Nanobody substitutions against free methionine-R-sulfoxide reductase

A lysine on a helix of bacterial free methionine-R-sulfoxide reductase offers a binder two kinds of chemistry: a charged tip for polar partners and a hydrocarbon stem for nonpolar ones. The binder here is a nanobody modelled against this lysine and the surface around it. All structures and effects on binding below are computed predictions, and none has been measured.

The target sequence is: MDATSRSASSRPYADIAARLTTSGDRASRMQAVVDALWDALHDKGVSWVGFYLHEGADELTLGPRRDKPACSPIGLHGACGKAFLSRQPLVVRDVAELGANYIACDPRDRSEVVIPVFDERGRCWGVLDVDSHEVGAFDERDVQGLRAVLAAAGL

The starting nanobody sequence is: EVQLVESGGGVVQPGGSLRLSCAASGFTISDYLSYWYRQAAGIERELIASIDDDGLTLYVDSVKGRFTISRDNSENTMYLQMNSLRAEDTGLYYCATLVTENFISREVWGQGTLVTVSS

Predicted complex (target, then binder):
């Protein structure tokens, strides 16, 4: 492993997870997750982190996020919508590979990883979205790390 | 080598029905999220229905109760049953599948099939 790389192997997901608790309501736990991820990762190839929520419409609504606003609402046709609909994590190596239907709120974004989040009954209520300005910034190690961070916050 | 082919579009009167088919080749359609989009003239494509690998379906409000997405795994084919059609349902209907390996995804799209609802 390259300890000096911005690769997924250098991102400190275990340390991030250790800062989180399952205390508080869902909104405060989401905020704690995006704060912990942003503070640790914004200088390791991550350009944005945020939640999108499905609250009974044909769209997703922006929830807690760092460090800037983003489009809201967004349709279900983009990467966040696809992860929500499939109920599976999604790694987008290059946003151009999603075709013409990609939703581009920040034209500098080139890659992303999206993790669906579930309630105690197994129903998906939203997604965590993590962006990078770099092509290929994320892989399955980021998926596992982000899942561990979410689990530490009870999400 | 992977391919989706739509069929079943046509001209129908308001209140009528059509069944669209989406035949997959080169992959097993039931392994992945599949969905239908429609595109009316001058409007961006809209997702209207989806079915995931577990068979869980989702419909947008404008078609809920009127359209049914399904698949026949022995025929490797997804369907859209469209009932109680309205003029605003006119458009080009596309099927698509999100093919995912190790969380890396790409979309396979069909060519589209035209549905015209006219009085």
């Amino acid at each position: 492993m390259d300890a000096t790389s911005r690769s997924a192997s250098s991102r400190p997901y275990a340390d991030i997870a250790a800062r989180l608790t399952t205390s508080g309501d869902r909104a405060s736990r989401m905020q704690a997750v995006v704060d912990a991820l942003w503070d640790a990762l914004h200088d390791k190839g991550v350009s944005w982190v945020g939640f999108y929520l499905h609250e009974g419409a044909d769209e997703l609504t922006l929830g807690p996020r760092r460090d800037k606003p983003a489009c809201s609402p967004i349709g279900l046709h983009g990467a966040c919508g696809k992860a929500f609909l499939s109920r599976q994590p999604l790694v987008v190596r290059d946003v151009a590979e999603l075709g013409a239907n990609y939703i581009a709120c920040d034209p500098r974004d080139r890659s992303e990883v999206v993790i669906p989040v579930f309630d105690e009954r197994g129903r998906c209520w939203g997604v965590l979205d993590v962006d990078s300005h770099e092509v290929g910034a994320f892989d399955e190690r980021d998926v596992q790390g982000l899942r561990a961070v979410l689990a530490a916050a009870g999400l | 080598e992977v391919q989706l082919v739509e069929s079943g579009g046509g001209v129908v009167q308001p209140g009528g029905s059509l069944r669209l088919s989406c035949a997959a080749s080169g992959f097993t359609i039931s392994d992945y999220l599949s969905y239908w989009y429609r595109q009316a003239a001058g409007i961006e494509r809209e997702l209207i229905a989806s079915i995931d690998d577990d068979g869980l379906t989702l419909y947008v409000d404008s078609v809920k109760g009127r359209f049914t997405i399904s698949r026949d795994n022995s025929e490797n084919t997804m369907y859209l049953q469209m009932n109680s059609l309205r003029a605003e349902d006119t458009g080009l209907y596309y099927c698509a599948t999100l093919v995912t390996e190790n969380f890396i995804s790409r979309e396979v799209w069909g060519q589209g099939t035209l549905v015209t609802v006219s009085s």

Residues are numbered sequentially along each chain, without an antibody scheme. The lysine is the target's Lys82, and the binder initially meets it with Tyr35, Tyr37, Leu98 and Glu107. Both chains happen to have a Leu98. Every substitution is in the binder, and each mutant is compared with its parent, the best design up to that point.

What happens with Asp52→Leu in CDR2? The substitution is expected to reduce affinity. Asp52 only grazes the target's Leu85, Ser86 and Arg87, and the mutant cannot be placed reliably on the target. A negative charge near that arginine may be useful even without close contact, and leucine cannot supply one.

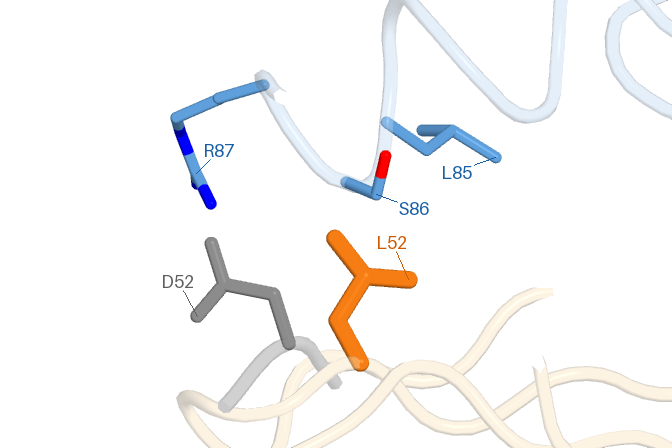
Asp52→Leu is shown with the old side chain in gray, the new one in orange, and the target's Leu85, Ser86 and Arg87 in blue. Dashes in these pictures mark polar contacts in a single prediction; only those that persist from model to model count as bonds in the text.

How does Ile104→Ala in CDR3 fare? Predicted affinity is about the same, and the parent stays. Isoleucine rests against the target's Val91, which the shorter alanine hardly reaches. That side-chain contact therefore seems to contribute little.

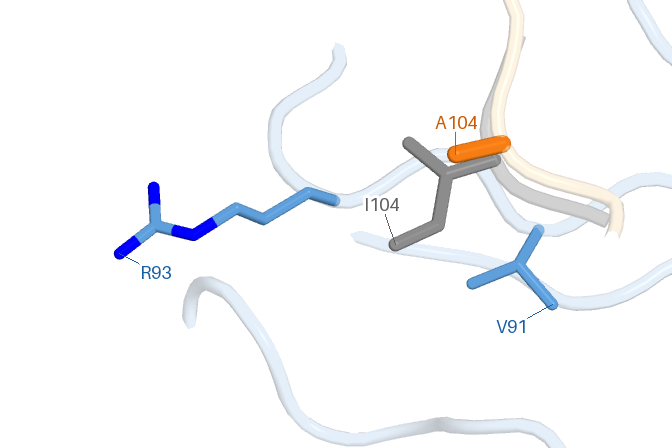
Ile104→Ala is shown beside the target's Val91 and Arg93.

What follows from Ser50→Ala in CDR2? It is expected to leave affinity essentially unchanged and is not kept. Serine lies against the target's Leu85, while alanine has no lasting contact. Elsewhere, the binder's Tyr37 gains a hydrogen bond to the backbone of the target's His77. Either the serine hydroxyl matters little or the new bond offsets its loss.

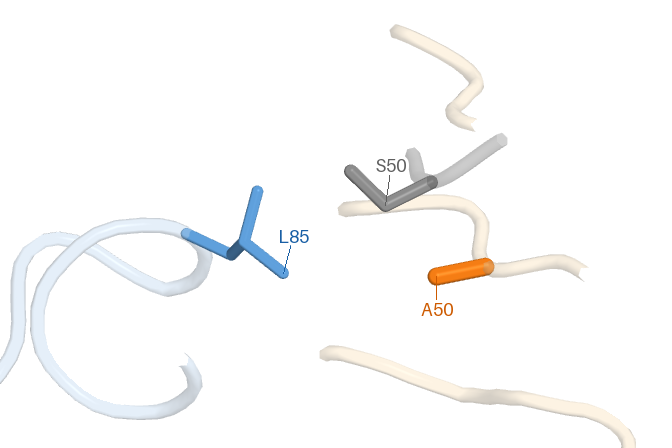
Ser50→Ala appears next to the target's Leu85.

What is the effect of Tyr35→Trp in CDR1? Reduced affinity is expected. The tyrosine leans on the target's Lys82, but with tryptophan the model settles on no dependable arrangement. Both are aromatic, so the likely difficulty is the bulkier double ring or the missing hydroxyl.

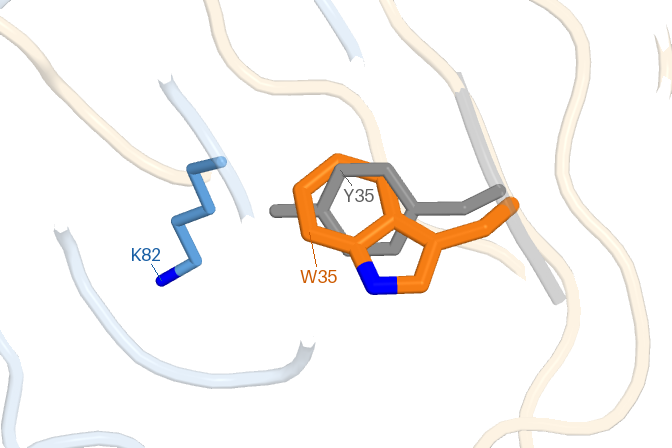
Tyr35→Trp is drawn with the target's Lys82.

Does Ile104→Thr change anything? No appreciable shift in affinity is expected, so isoleucine remains. Threonine only brushes the target's Val91, as alanine does. With a small nonpolar residue and a polar one both tolerated, this position appears fairly permissive.

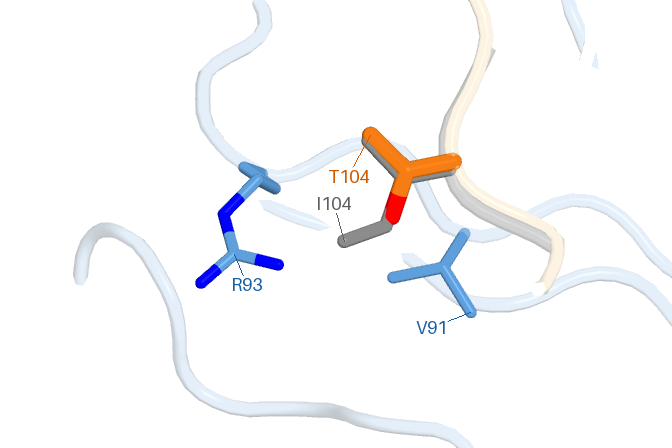
Ile104→Thr is seen with the target's Val91 and Arg93.

How does Ser50→Asp compare with the parent? This mutant is expected to have reduced affinity. Serine touches the target's Leu85, and the contacts of aspartate cannot be assigned with confidence. A plausible cost is stripping water from a charged group beside a leucine, which offers no polar partner in return.

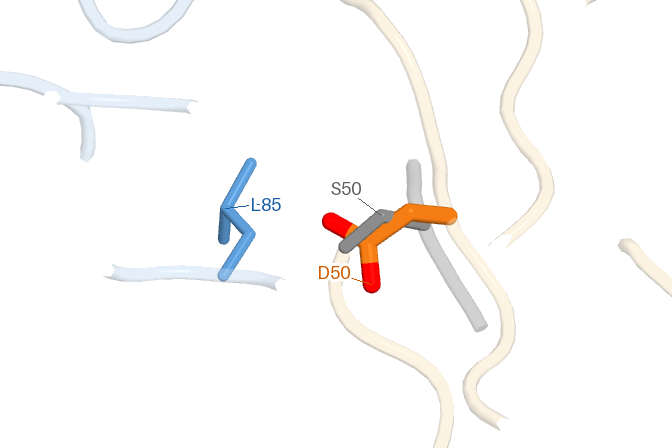
Ser50→Asp is shown near the target's Leu85.

What does Phe103→Arg do in CDR3? It is expected to reduce affinity. The phenylalanine sits among the target's Pro89, Val91, Glu140 and Val143, and its backbone forms a hydrogen bond with that of Val91. The mutant has no trustworthy bound position. Although arginine could in principle pair with the glutamate, this largely nonpolar patch seems better suited to a ring.

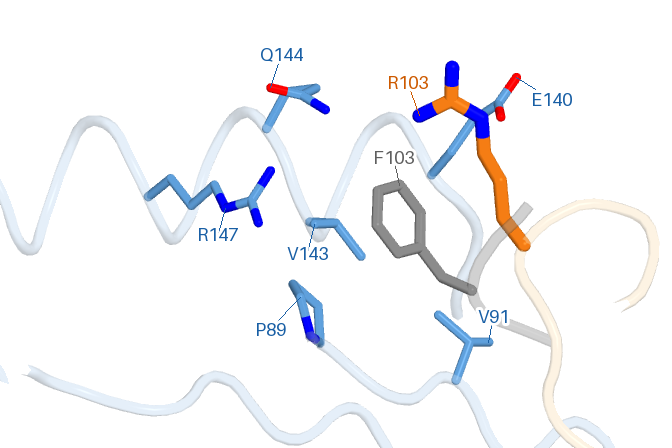
Phe103→Arg is laid onto the parent's pose, among the target's Pro89, Val91, Glu140, Val143, Gln144 and Arg147.

What comes of Leu98→Val in the binder's CDR3? The prediction is reduced affinity. Leucine lies against the target's Lys82, presumably along its hydrocarbon stem, whereas the mutant's placement is uncertain. Valine is shorter and branches closer to the backbone, and either difference could spoil the fit.

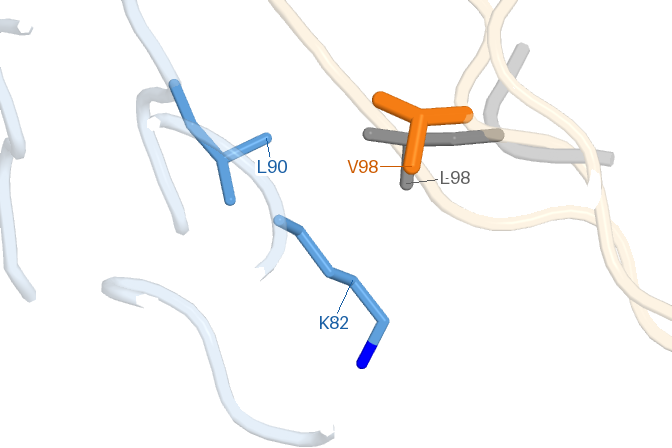
The binder's Leu98→Val is shown with the target's Lys82 and Leu90.

And what of Leu98→Ile at the same position? It too is expected to reduce affinity. No reliable complex emerges to show whether the contact with the target's Lys82 survives. Isoleucine matches leucine in size and is similarly hydrophobic, which suggests that the position of the branch matters.

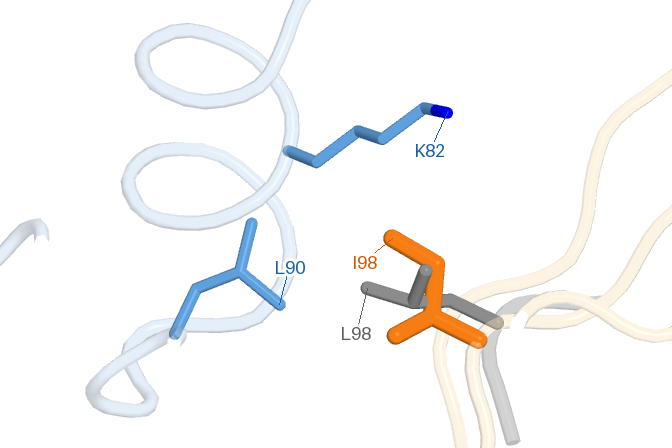
The binder's Leu98→Ile appears beside the target's Lys82 and Leu90.

How does the binder respond to Leu98→Arg? A large reduction in affinity is expected. The mutant's contacts are unresolved, but it puts a positive charge where leucine meets the target's positively charged Lys82. Repulsion added to a poor fit could explain why it fares worse than valine or isoleucine.

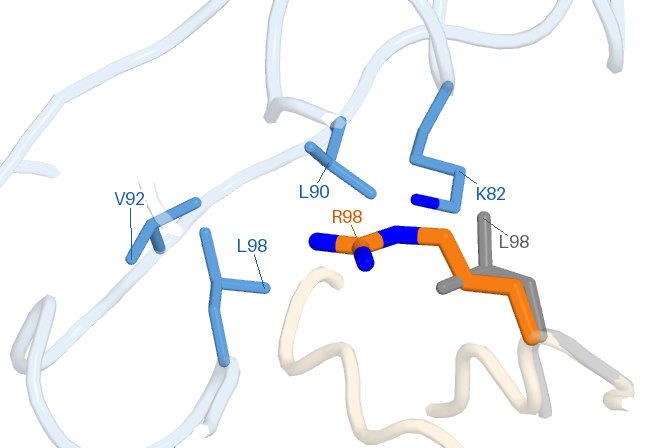
The binder's Leu98→Arg is laid onto the parent's pose, with the target's Lys82, Leu90, Val92 and Leu98.

What happens with Ser105→Phe in CDR3? It is expected to enhance affinity greatly, and this mutant becomes the parent. Serine contacts the target's Leu90, while phenylalanine keeps that contact and extends to the target's Leu98. The ring probably shields nonpolar surface that a small polar side chain leaves open to water.

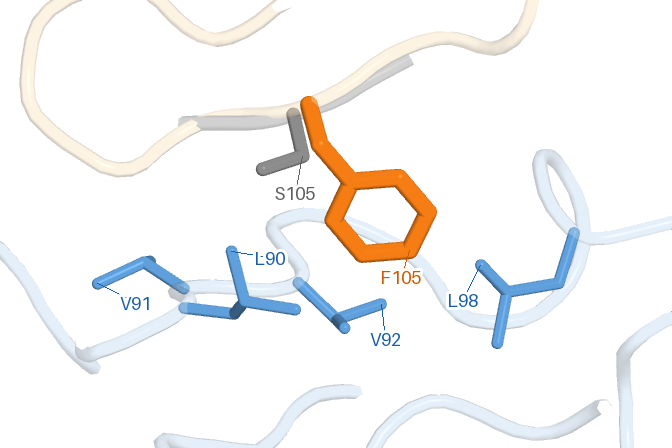
Ser105→Phe is drawn with the target's Leu90, Val91, Val92 and Leu98.

With Phe105 in place, what does the binder's Leu98→Pro do? Expected affinity is sharply reduced. In this parent the leucine touches both Lys82 and Leu90 of the target, and the proline mutant yields no convincing bound structure. Proline lacks leucine's reach and restricts the backbone, so it may both remove contacts and distort CDR3.

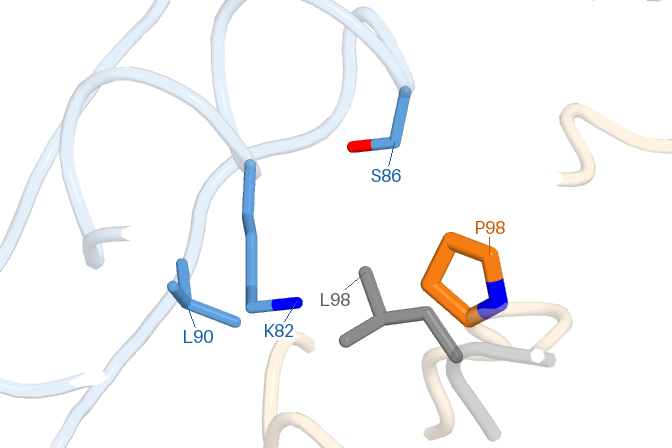
The binder's Leu98→Pro is shown with the target's Lys82, Ser86 and Leu90.

How does Val99→Leu in CDR3 fare? Enhanced affinity is expected, and Leu99 is carried forward with Phe105. Neither valine nor leucine makes a persistent contact with the target, but the neighboring binder residue Thr100 now settles against the target's Gln88. A shift in the loop is possible, though the contacts do not establish the cause.

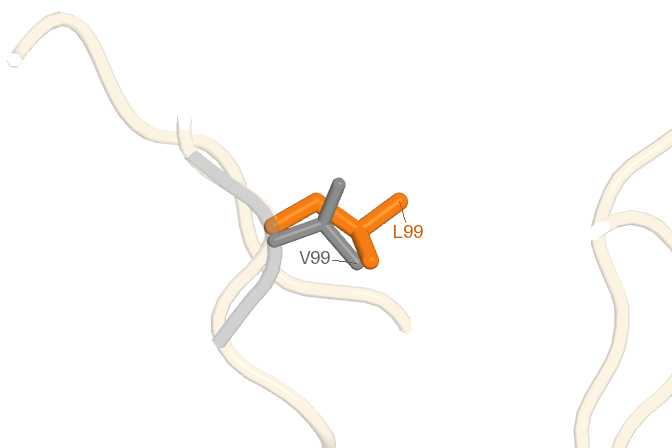
Val99→Leu is shown with no target residue close enough to be drawn.

What is the effect of Leu33→Asp in CDR1? It is expected to reduce affinity substantially. Leucine covers the target's Leu85 and Ser86, and how the mutant would sit is unclear. Aspartate has a similar branched outline but is charged, so it probably makes a poor cover for the nonpolar side chain on this helix.

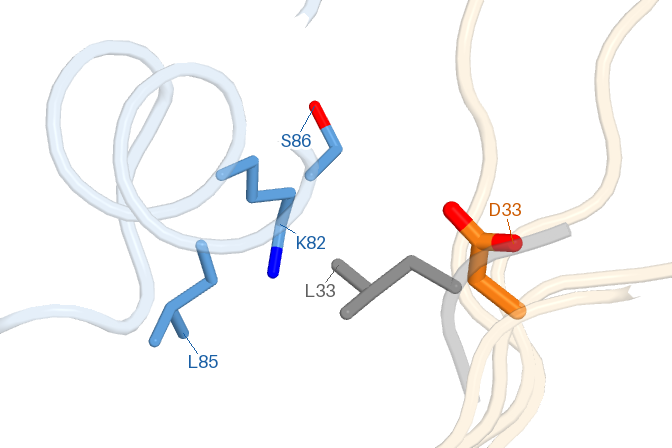
Leu33→Asp appears with the target's Lys82, Leu85 and Ser86.

What follows from Thr100→Ile in CDR3? The substitution is expected to enhance affinity and joins Leu99 and Phe105 in the parent. Threonine touches the target's Gln88 and forms a hydrogen bond with it. Isoleucine gives up the bond, keeps the contact and also reaches the target's Leu90. Meanwhile the binder's Phe105 gains contact with the target's Lys82, and the binder's Leu98 loses its contact with Leu90. Better nonpolar packing appears to outweigh the lost hydrogen bond.

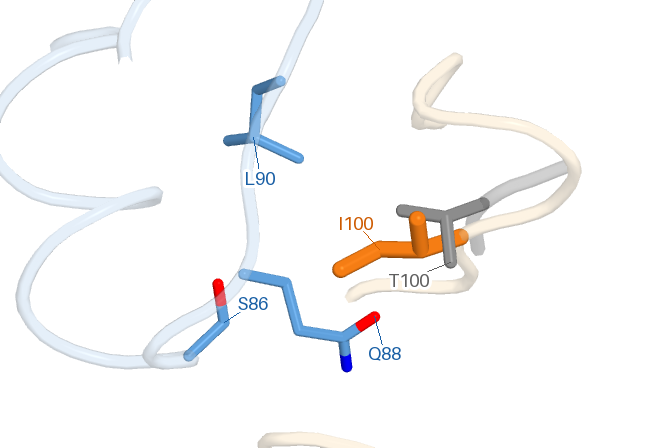
Thr100→Ile is seen beside the target's Ser86, Gln88 and Leu90.

How does Phe103→Gly compare with this parent? Greatly reduced affinity is expected. The backbone hydrogen bond to the target's Val91 survives, but the side-chain contacts with Pro89, Val91, Glu140 and Val143 disappear. The binder's Ile104 and Phe105 also lose their respective contacts with the target's Val91 and Lys82. The ring apparently serves as an anchor, and glycine's flexibility may further loosen its neighbors.

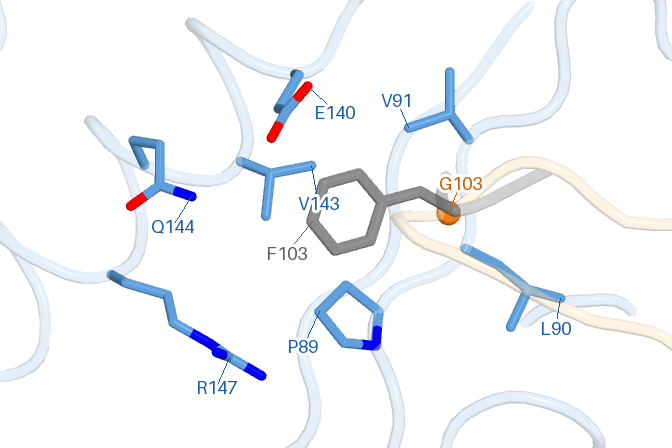
Phe103→Gly is shown among target residues including Pro89, Val91, Glu140 and Val143.

What does Leu33→Ala do? It is expected to reduce affinity by a wide margin. Alanine still touches the target's Ser86 but no longer reaches Leu85, and the binder's Phe105 loses contact with the target's Lys82. The binder's Tyr35 gains contacts with Lys82 and Leu85, and its Tyr37 gains a hydrogen bond to Lys82, yet these do not compensate. Since alanine and aspartate are both costly here, losing leucine's nonpolar bulk is the likeliest shared cause.

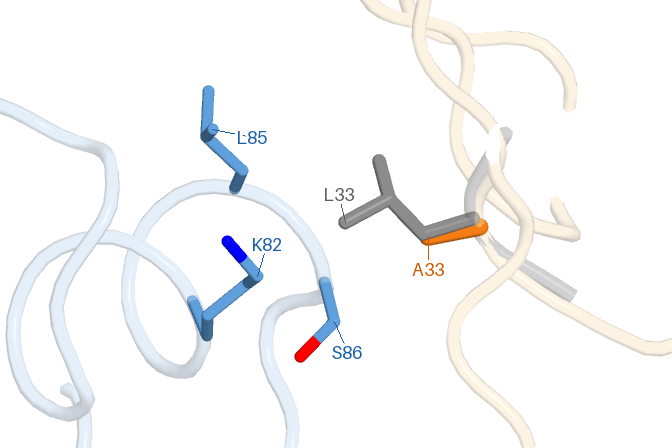
Leu33→Ala is drawn with the target's Lys82, Leu85 and Ser86.

What comes of Ser50→Met? A steep reduction in affinity is expected. Methionine contacts the target's Leu85 as serine does, but the binder's Leu58 loses its own contact with that leucine. A new salt bridge from the binder's Asp53 to the target's Arg87 does not make up the difference. Methionine may crowd the site, and together with the alanine and aspartate mutants this suggests a preference for a small, uncharged residue.

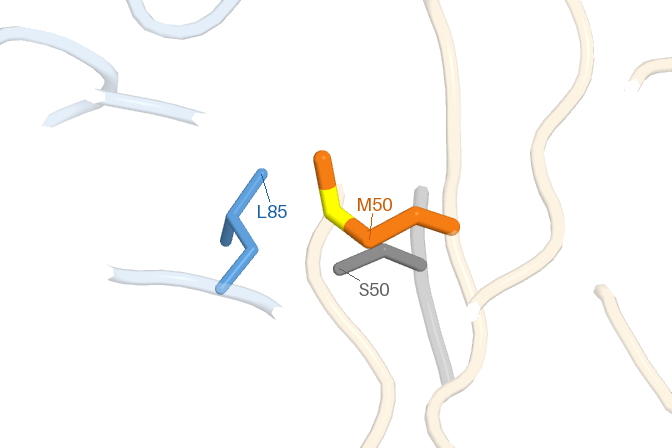
Ser50→Met is shown beside the target's Leu85.

The best design overall carries Val99→Leu + Thr100→Ile + Ser105→Phe, which together are expected to enhance affinity greatly over the start, and its interface is modelled with confidence.

Its sequence is: EVQLVESGGGVVQPGGSLRLSCAASGFTISDYLSYWYRQAAGIERELIASIDDDGLTLYVDSVKGRFTISRDNSENTMYLQMNSLRAEDTGLYYCATLLIENFIFREVWGQGTLVTVSS

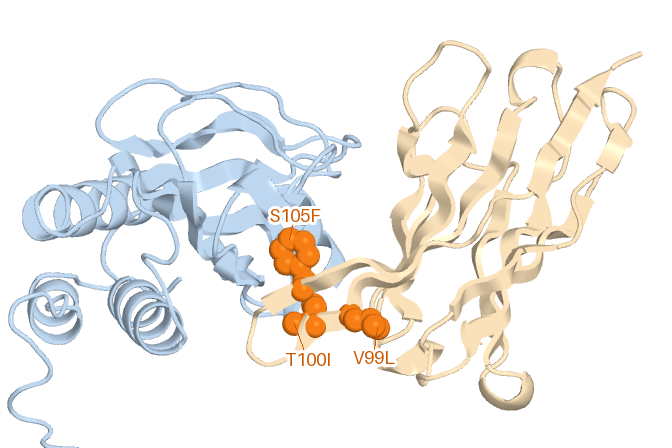
The whole final complex is shown with the target in pale blue, the binder in pale orange, and the side chains that differ from the start as orange spheres.

For this target, the predictions favor a CDR3 that lays well-fitted nonpolar side chains along the target's stretch from Gln88 to Val92. On the binder, that means phenylalanine at 103 for the patch around the target's Pro89 and Val143, phenylalanine at 105 to span the target's Leu90 and Leu98, and isoleucine at 100 beside the target's Gln88 and Leu90. Leucine at binder position 99 is also favored, apparently indirectly.

Against the target's helix, the predictions favor the binder's Leu98 and Tyr35 at Lys82, its Leu33 over Leu85 and Ser86, and a small neutral residue at its position 50. Acidic residues fit where they have partners: in the final model, the binder's Asp52 and Asp54 form salt bridges with the target's Arg87, and its Glu107 with Lys82, although only Asp52 is tested by substitution. Binder position 104 tolerates both smaller residues tried.

The changes predicted to be unfavorable in the binder are a negative charge at 33 or 50, a positive charge at 98 or 103, trimming the side chain at 33 or 103, enlarging it at 35 or 50, exchanging Asp52 for leucine, and replacing Leu98, even with a close chemical relative.